# A minibinder against a helix-turn-helix protein from Anaerolineae

A tryptophan sat on one of the target's strands, where both a strand and a helix of the binder reached it. The target was a helix-turn-helix domain-containing protein from Anaerolineae, and the binder was a miniprotein of 65 residues.

Target sequence: MDTFFEGRESDSPYIHMIWRGHTGENYVATCPAEPRWNLLLIKQKDEVKVTIEGPLTQALNKFRLDESDFLVIKFRLGAFFPRLPVTNLANTDALLPEGASKTFWLDGSVWQFPDFENVETFVDRLVREDVLRLDPVVDGVLQNQPQDISDRTVRRRFIYSTGLTPKALQQIERAQQAAELLGKGTSILDAVYEAGYADQPHLTRSLKRFFGQTPAQIANQAP

Starting binder: MRSRSRRERFRELLEFLEELAENYDSGDDRIDVVPDPEKGHFRFSANSPEAQDIFQALFQFIYLL

This is the structural model for those sequences.
């Protein structure tokens, strides 16, 4: 079966993107840094594993996956499990215990596997049961808006709900901006200035860390 | 990024990925992109085993969605 990825947006305030797909045998990729955590269901040979994947603060080079079907629920920054915080999951993941017949354990309860079509119903149920929350502090920080709490409390809630410092997130986002500019044909020099890097060596270190590639490698992929 | 609607951002990224996929189209090897930007939906597929390697070269930009 050929490799495919199918994705869709969601109107849910908790969901960034929903993906499903299939990878053929010996799939290999470099996974760029990803500040959002996700819930991943992978099916191989009729066995399903459910994993919380934490944020990735550097590229994961040569990620390998045998032939699989998958479903990814990628959550918005600031969506979090108050009793299973992602603060301990940066650059790693946690396998959720399998339950009976197409179910899994999460937060002390049993849940049925979601599918690509019903993810919002599943996520709404997590919210209703207080398994998943959204901390509005995160959006306030990203929009640089003043808040009615101390800077220390803002930072603590930001880290607790995202698993990242604001600085770490800013560094990843800058790298994402630069990679997009280069992929669209912006010159390396212009990408340095437009993405707010001090110089080309600074850009190069950043893209190697967060994308596993040099600016020239990314630019060679432009149309 | 935060200054644009998510739907507008999604549409721009899909157009970009379509252009990149055209650069990798060579002979019988293709990456098919089926966008529905007004509904925020898309599909990427490789139409041969050899296209799978090309798909992996595009993978880094799929993460921007």
């Amino acid at each position: 079966m050929d490799t495919f990825f199918e994705g869709r947006e969601s109107d849910s305030p908790y969901i960034h993107m929903i993906w499903r797909g299939h990878t053929g045998e010996n799939y290999v990729a470099t996974c760029p840094a990803e500040p959002r955590w996700n819930l991943l269901l992978i099916k191989q040979k009729d066995e399903v594993k459910v994993t919380i994947e934490g944020p990735l603060t550097q590229a994961l080079n040569k990620f390998r996956l045998d032939e699989s079907d998958f479903l990814v629920i990628k959550f918005r920054l600031g969506a979090f499990f108050p009793r299973l915080p992602v603060t301990n999951l940066a650059n790693t993941d946690a396998l959720l215990p399998e339950g009976a017949s197409k179910t899994f354990w999460l937060d002390g309860s049993v849940w049925q596997f979601p599918d690509f079509e019903n993810v919002e119903t599943f996520v709404d149920r997590l919210v209703r049961e207080d398994v998943l929350r959204l901390d509005p502090v995160v959006d306030g920080v990203l929009q640089n808006q003043p808040q009615d709490i101390s800077d220390r409390t803002v930072r603590r809630r930001f880290i607790y709900s995202t698993g990242l410092t604001p600085k770490a997130l800013q560094q990843i986002e800058r790298a994402q901006q630069a990679a997009e500019l280069l992929g669209k044909g912006t010159s390396i020099l212009d990408a340095v200035y437009e993405a707010g890097y001090a110089d080309q060596p600074h850009l190069t270190r950043s893209l190697k860390r967060f994308f596993g590639q040099t600016p020239a490698q990314i630019a060679n992929q432009a149309p | 990024m935060r200054s644009r609607s998510r739907r507008e951002r999604f549409r721009e990224l899909l157009e970009f990925l379509e252009e990149l996929a055209e650069n990798y189209d060579s002979g019988d090897d293709r990456i098919d992109v089926v966008p529905d930007p007004e509904k925020g939906h898309f599909r990427f597929s490789a139409n041969s085993p050899e296209a799978q390697d090309i798909f992996q070269a595009l993978f880094q930009f799929i993460y921007l969605l």

Every structure and binding outcome here was a computed prediction, and nothing was measured at the bench.

At the start, the binder's second strand paired with the target's backbone from T3 to E9. Its second helix lay across target F5 and that tryptophan, W19, while its first helix added salt bridges and nonpolar contacts. Each variant made substitutions in the current lead, the best binder so far, and was compared with it.

## The second helix and the surfaces around it

We began with F61M and Y63V, both in the second helix, which were predicted to weaken binding. The F61 ring had rested on target G183 and I218, which methionine only grazed. Valine kept the tyrosine's contact with target P32 and added F211, but lost C31 and E34. Broad rings may have covered these surfaces better.

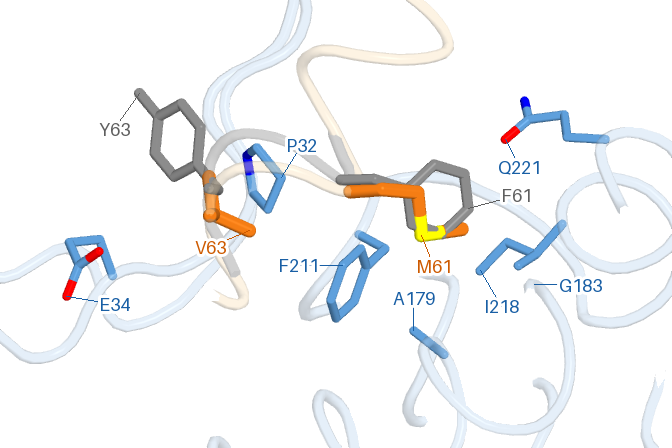
Y63V and F61M are shown near target P32, E34, G183, F211 and I218, with old side chains gray, new ones orange and target residues blue. Dashes in these pictures mark polar contacts in a single prediction; the discussion ignores those that don't recur across predictions.

F42Y in the second strand, with L65H at the C-terminus, was predicted to weaken binding greatly. Both original residues had touched target W19, so added polarity may have been unwelcome there. The variant could not be placed reliably, leaving no new contacts to interpret.

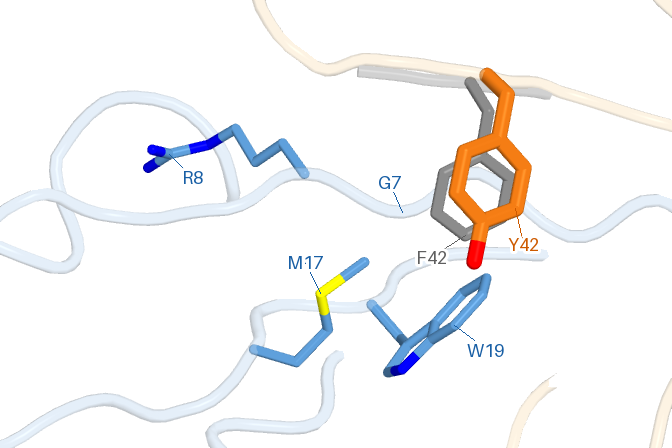
F42Y is shown with target G7, R8, M17 and W19.

Predicted binding was essentially unchanged by R7H in the first helix and N47L in a loop. Histidine replaced the salt bridge to target E9 with a hydrogen bond, perhaps an adequate exchange. Position 47 merely brushed target D2 either way, and the starting design stayed the current lead.

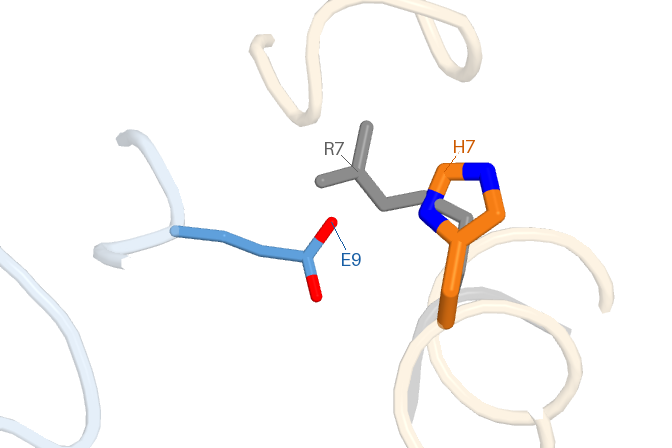
R7H appears beside target E9.

Back in the second helix, F59Y with Q60L weakened predicted binding. Tyrosine retained the contacts with target F5, A29 and C31 and added P32. Leucine lay against target P32 and F211 but could not make the glutamine's hydrogen bonds to target Q213 and Q221, a plausible cost.

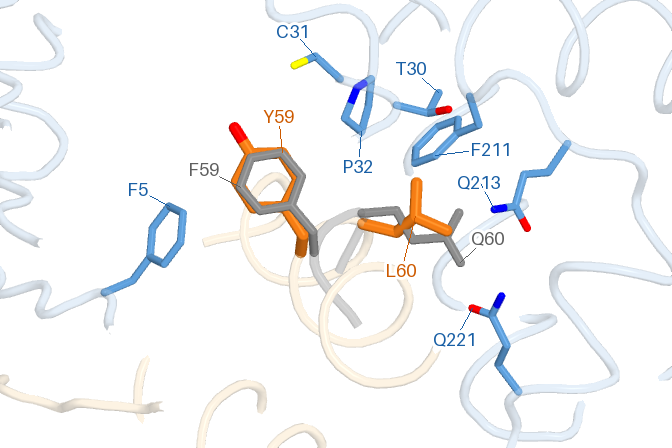
F59Y and Q60L are drawn with target F5, C31, P32, F211, Q213 and Q221.

At the two ends of the chain, R2S and L65P were predicted to weaken binding. Position 2 had no lasting contact before or after. Proline preserved the backbone hydrogen bond to target H16 but gave up the leucine's contact with target W19, suggesting that covering the tryptophan mattered.

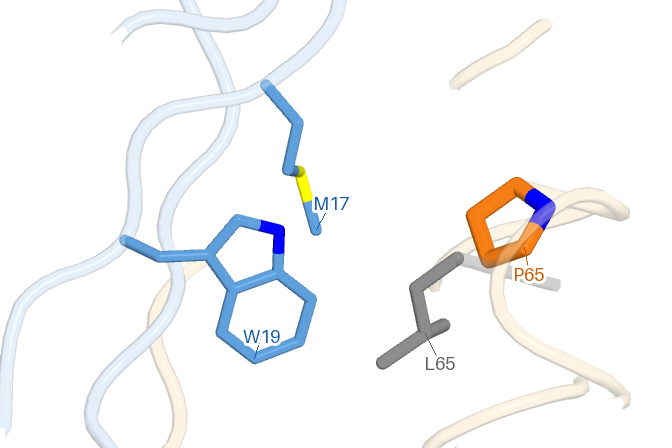
L65P is shown near target M17 and W19.

Q52L and F55I, in the second helix, gave weaker predicted binding. Leucine traded a hydrogen bond to target T3 for nonpolar contact with T3 and Y27. Isoleucine still reached target F5 but no longer T3. Either loss could have loosened this end of the helix.

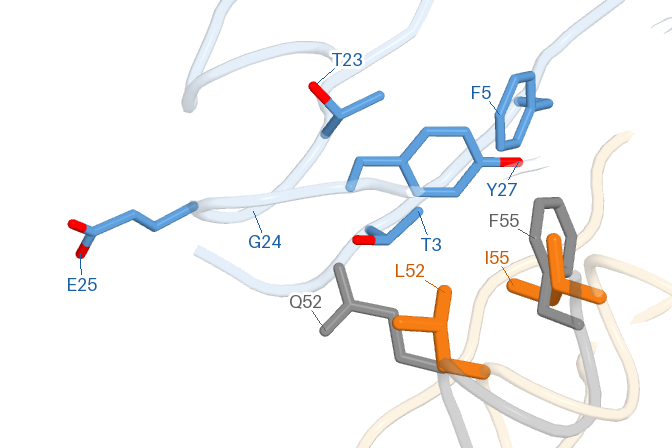
Q52L and F55I appear with target T3, F5, G24, E25 and Y27.

Pairing F16N in the first helix with F61M was predicted to weaken binding. Both phenylalanines had covered target G183, and a glycine, having no side chain, leaves room for rings. Asparagine instead met target P223, while methionine only skimmed Q221. Both variants containing F61M had now fared worse, though neither isolated it.

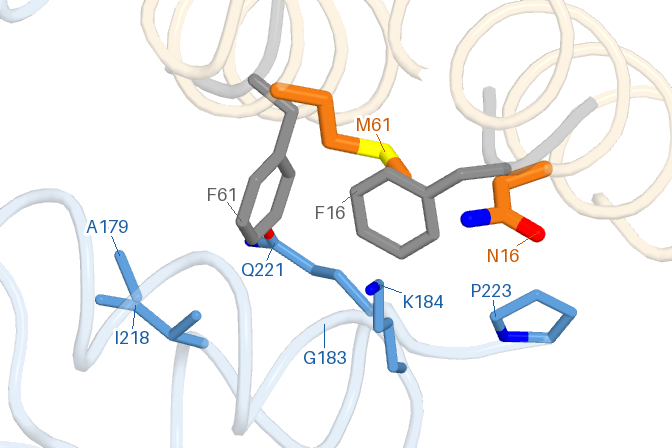
F61M and F16N are shown with target G183, K184, I218, Q221 and P223.

When F42Y and Q52L were combined, predicted binding weakened. Tyrosine kept the backbone hydrogen bond to target G7 and the contact with W19, but lost M17. Leucine again gave up the hydrogen bond to target T3. The extra hydroxyl may have suited this nonpolar patch poorly, although the two effects could not be separated.

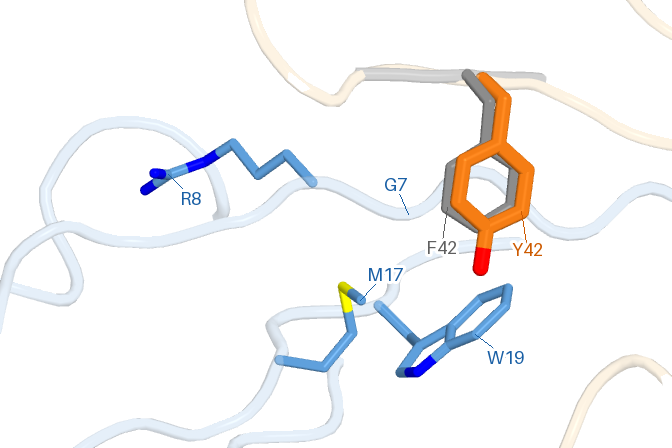
F42Y is drawn among target G7, R8, M17 and W19.

The variant carrying R7P and F59L was predicted to weaken binding. Proline removed the salt bridge to target E9 and may also have disturbed the first helix. Leucine held on to target F5 but fell short of A29 and C31, which the larger ring had reached.

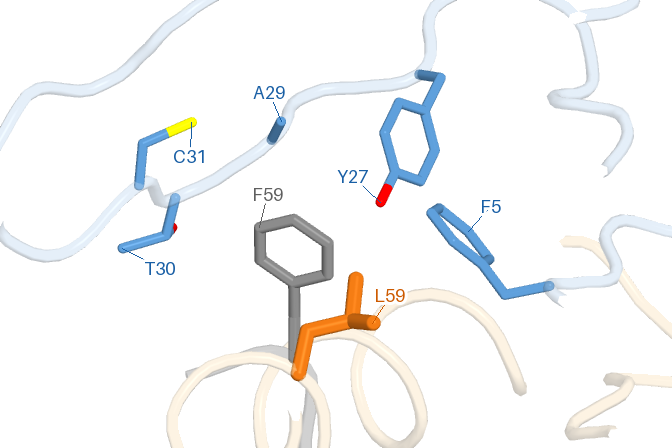
F59L appears with target F5, A29 and C31.

S45D in the second strand and L64H in the second helix brought a large predicted weakening. Serine had lain against target F4, and leucine against target Q176 and E180. No dependable arrangement emerged for the variant, so a penalty for burying charged or polar groups remained a guess.

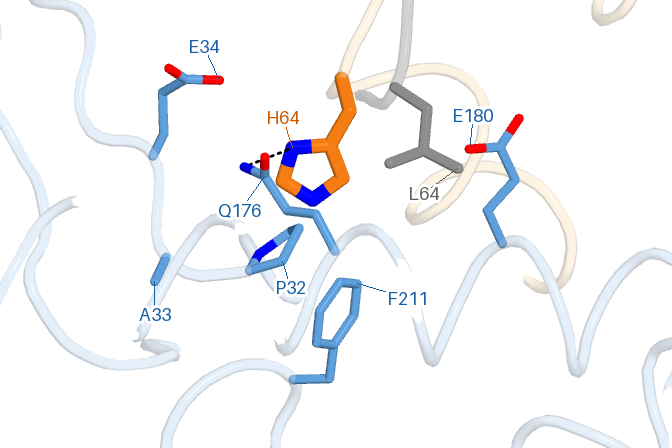
L64H is shown near target P32, E34, Q176, E180 and F211.

## The paired strand and its flanking helices

M1L at the N-terminus and F44V in the second strand were predicted to strengthen binding, and this variant became the current lead. Leucine reached target Q177, where methionine had had no stable partner. Valine kept the backbone hydrogen bond to target F5 and also nestled against that residue. Its branched side chain favors strands, which may have helped. However, the whole binder shifted, with its R4 replacing its R9 in a salt bridge to target E180, so neither substitution could take sole credit.

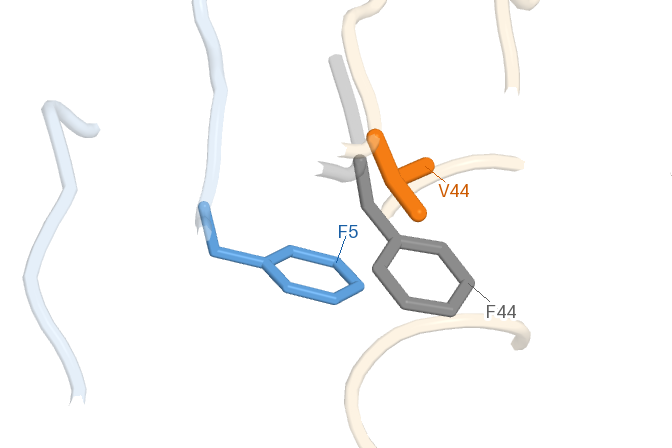
F44V is drawn beside target F5.

On that background, F59Y and L64M weakened predicted binding. In the shifted complex, binder F59 had touched target F5 and W19, and tyrosine kept only F5. Methionine added target Q176 and E180 to the leucine's contacts with A179 and F211. With both F59Y variants faring worse, the hydroxyl was a reasonable suspect.

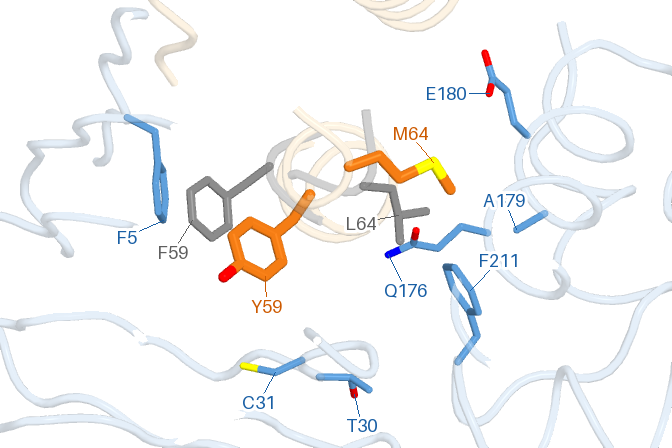
L64M and F59Y appear with target F5, C31, Q176, A179, E180 and F211.

G40M in the second strand, together with F61Y, was predicted to weaken binding sharply. Methionine maintained the backbone hydrogen bond to target E9 and added packing there. Binder F61 had rested on target G183 and P223, whereas tyrosine found no stable contact, which looked the likelier source of trouble.

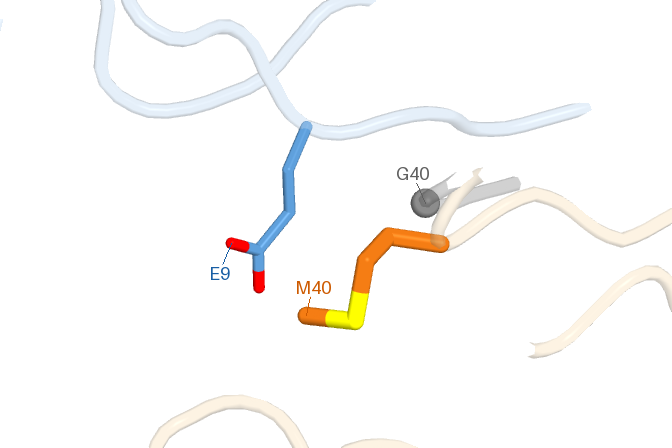
G40M is shown next to target E9.

R4Q near the N-terminus and H41Y in the second strand strengthened predicted binding, and both were carried forward. Histidine had leaned on target R8, while tyrosine lay against target E6 and hydrogen-bonded to it, possibly reinforcing the strand pairing. Glutamine dropped the salt bridge to target E180, but binder R9 took it up again.

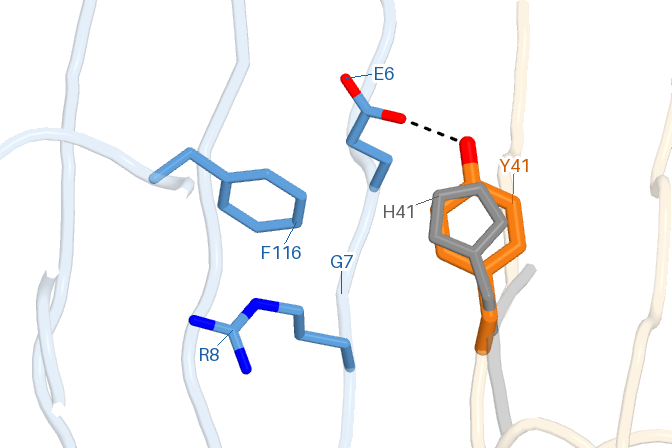
H41Y is drawn with target E6, G7, R8 and F116.

## The contact faces of the two helices

F10L in the first helix, combined with L64M, was predicted to strengthen binding, and both joined the current lead. Leucine kept contact with target E9 but lost M17. Position 64 moved from target Q176 to A179, E180 and F211, a surface that a flexible methionine may have followed well. Binder I62 also gained contact with target F5, and binder L65 with target W19. L64M had fared worse alongside F59Y, so its own contribution stayed uncertain.

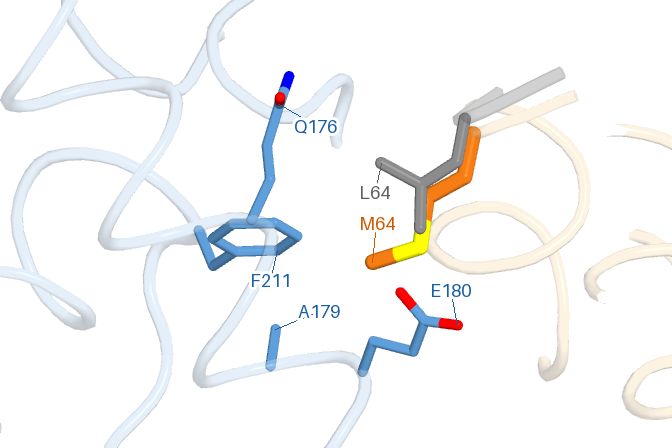
L64M appears among target Q176, A179, E180 and F211.

With Q60M and I62L in the second helix, predicted binding became far weaker. Methionine touched target P32, F211 and Q213 but sacrificed the hydrogen bonds to Q213 and Q221, much as Q60L had. Leucine at position 62 stayed on target W19 but lost F5.

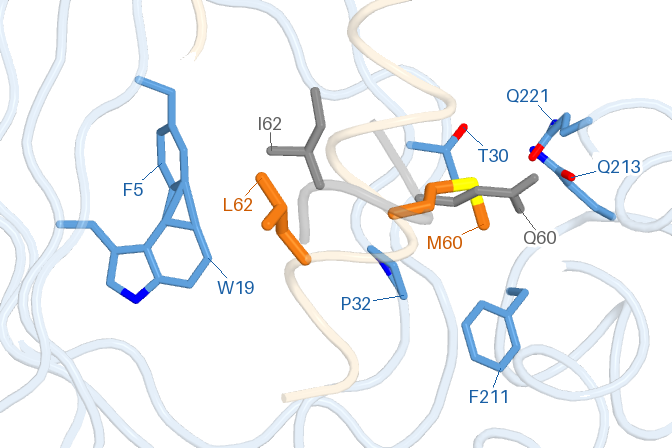
Q60M and I62L are shown with target F5, W19, P32, F211, Q213 and Q221.

E12S in the first helix, paired with I62L, was predicted to weaken binding greatly. Serine removed a negative charge near target E180 and hydrogen-bonded to target K184, which looked favorable. Yet leucine again lost target F5, pointing toward the shared I62L as the likelier cause.

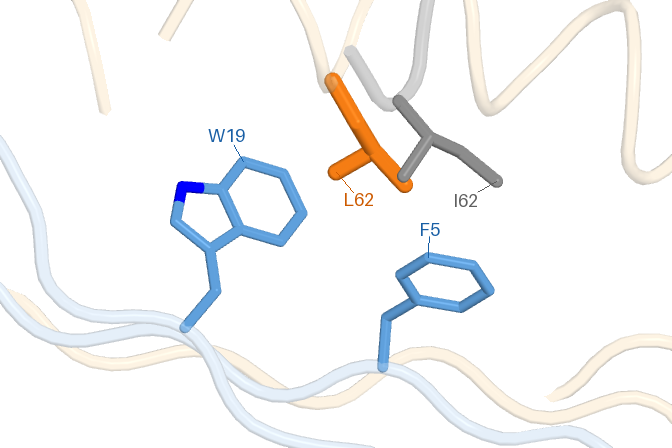
I62L is drawn with target F5 and W19.

R6A in the first helix and I62M produced a steep fall in predicted binding. Arginine, although close to the positive target R76, had hydrogen-bonded to the backbone of target S10 and H16, whereas alanine scarcely reached E9. Methionine retained both target F5 and W19. The cost may have come from the lost hydrogen bonds, the loss of isoleucine's branched shape, or both.

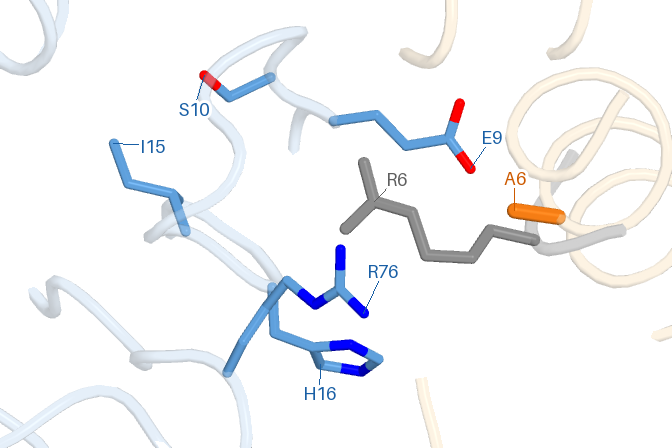
R6A appears with target E9, S10, I15, H16 and R76.

## The whole interface

The best design carried M1L, R4Q, F10L, H41Y, F44V and L64M. Together they were predicted to strengthen binding greatly over the start, with a confidently modelled interface.

Final binder: LRSQSRRERLRELLEFLEELAENYDSGDDRIDVVPDPEKGYFRVSANSPEAQDIFQALFQFIYML

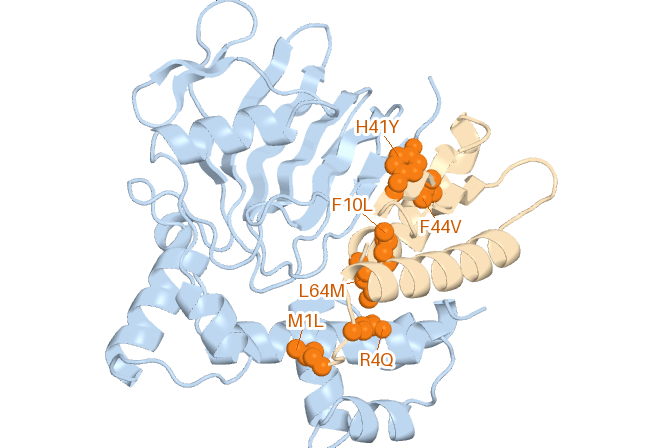
The final complex is shown with the target pale blue, the binder pale orange and side chains that differ from the start as orange spheres.

The predictions favored a binder strand, positions 40 to 46, paired with the target's backbone. Its preferred side chains were tyrosine at 41 and arginine at 43 for target E6, phenylalanine at 42 for target M17 and W19, and a compact valine at 44.

In the second helix, they favored phenylalanines at 55 and 59 around target F5, isoleucine at 62 spanning F5 and W19, and leucine at 65 on W19. Phenylalanine at 61 covered target G183, as did binder F16, while tyrosine at 63 covered target P32 and methionine at 64 reached F211. Polar anchors surrounded this core: binder Q52 to target T3, binder Q60 to target Q213 and Q221, and binder R6 to the target's backbone.

Because substitutions came in pairs, each preference remained an inference. The predictions disfavored variants that added hydroxyls to the binder's rings at 42, 59 or 61, removed the second helix's aromatic rings, replaced I62, put histidine at 64 or 65, or traded polar anchors for nonpolar side chains.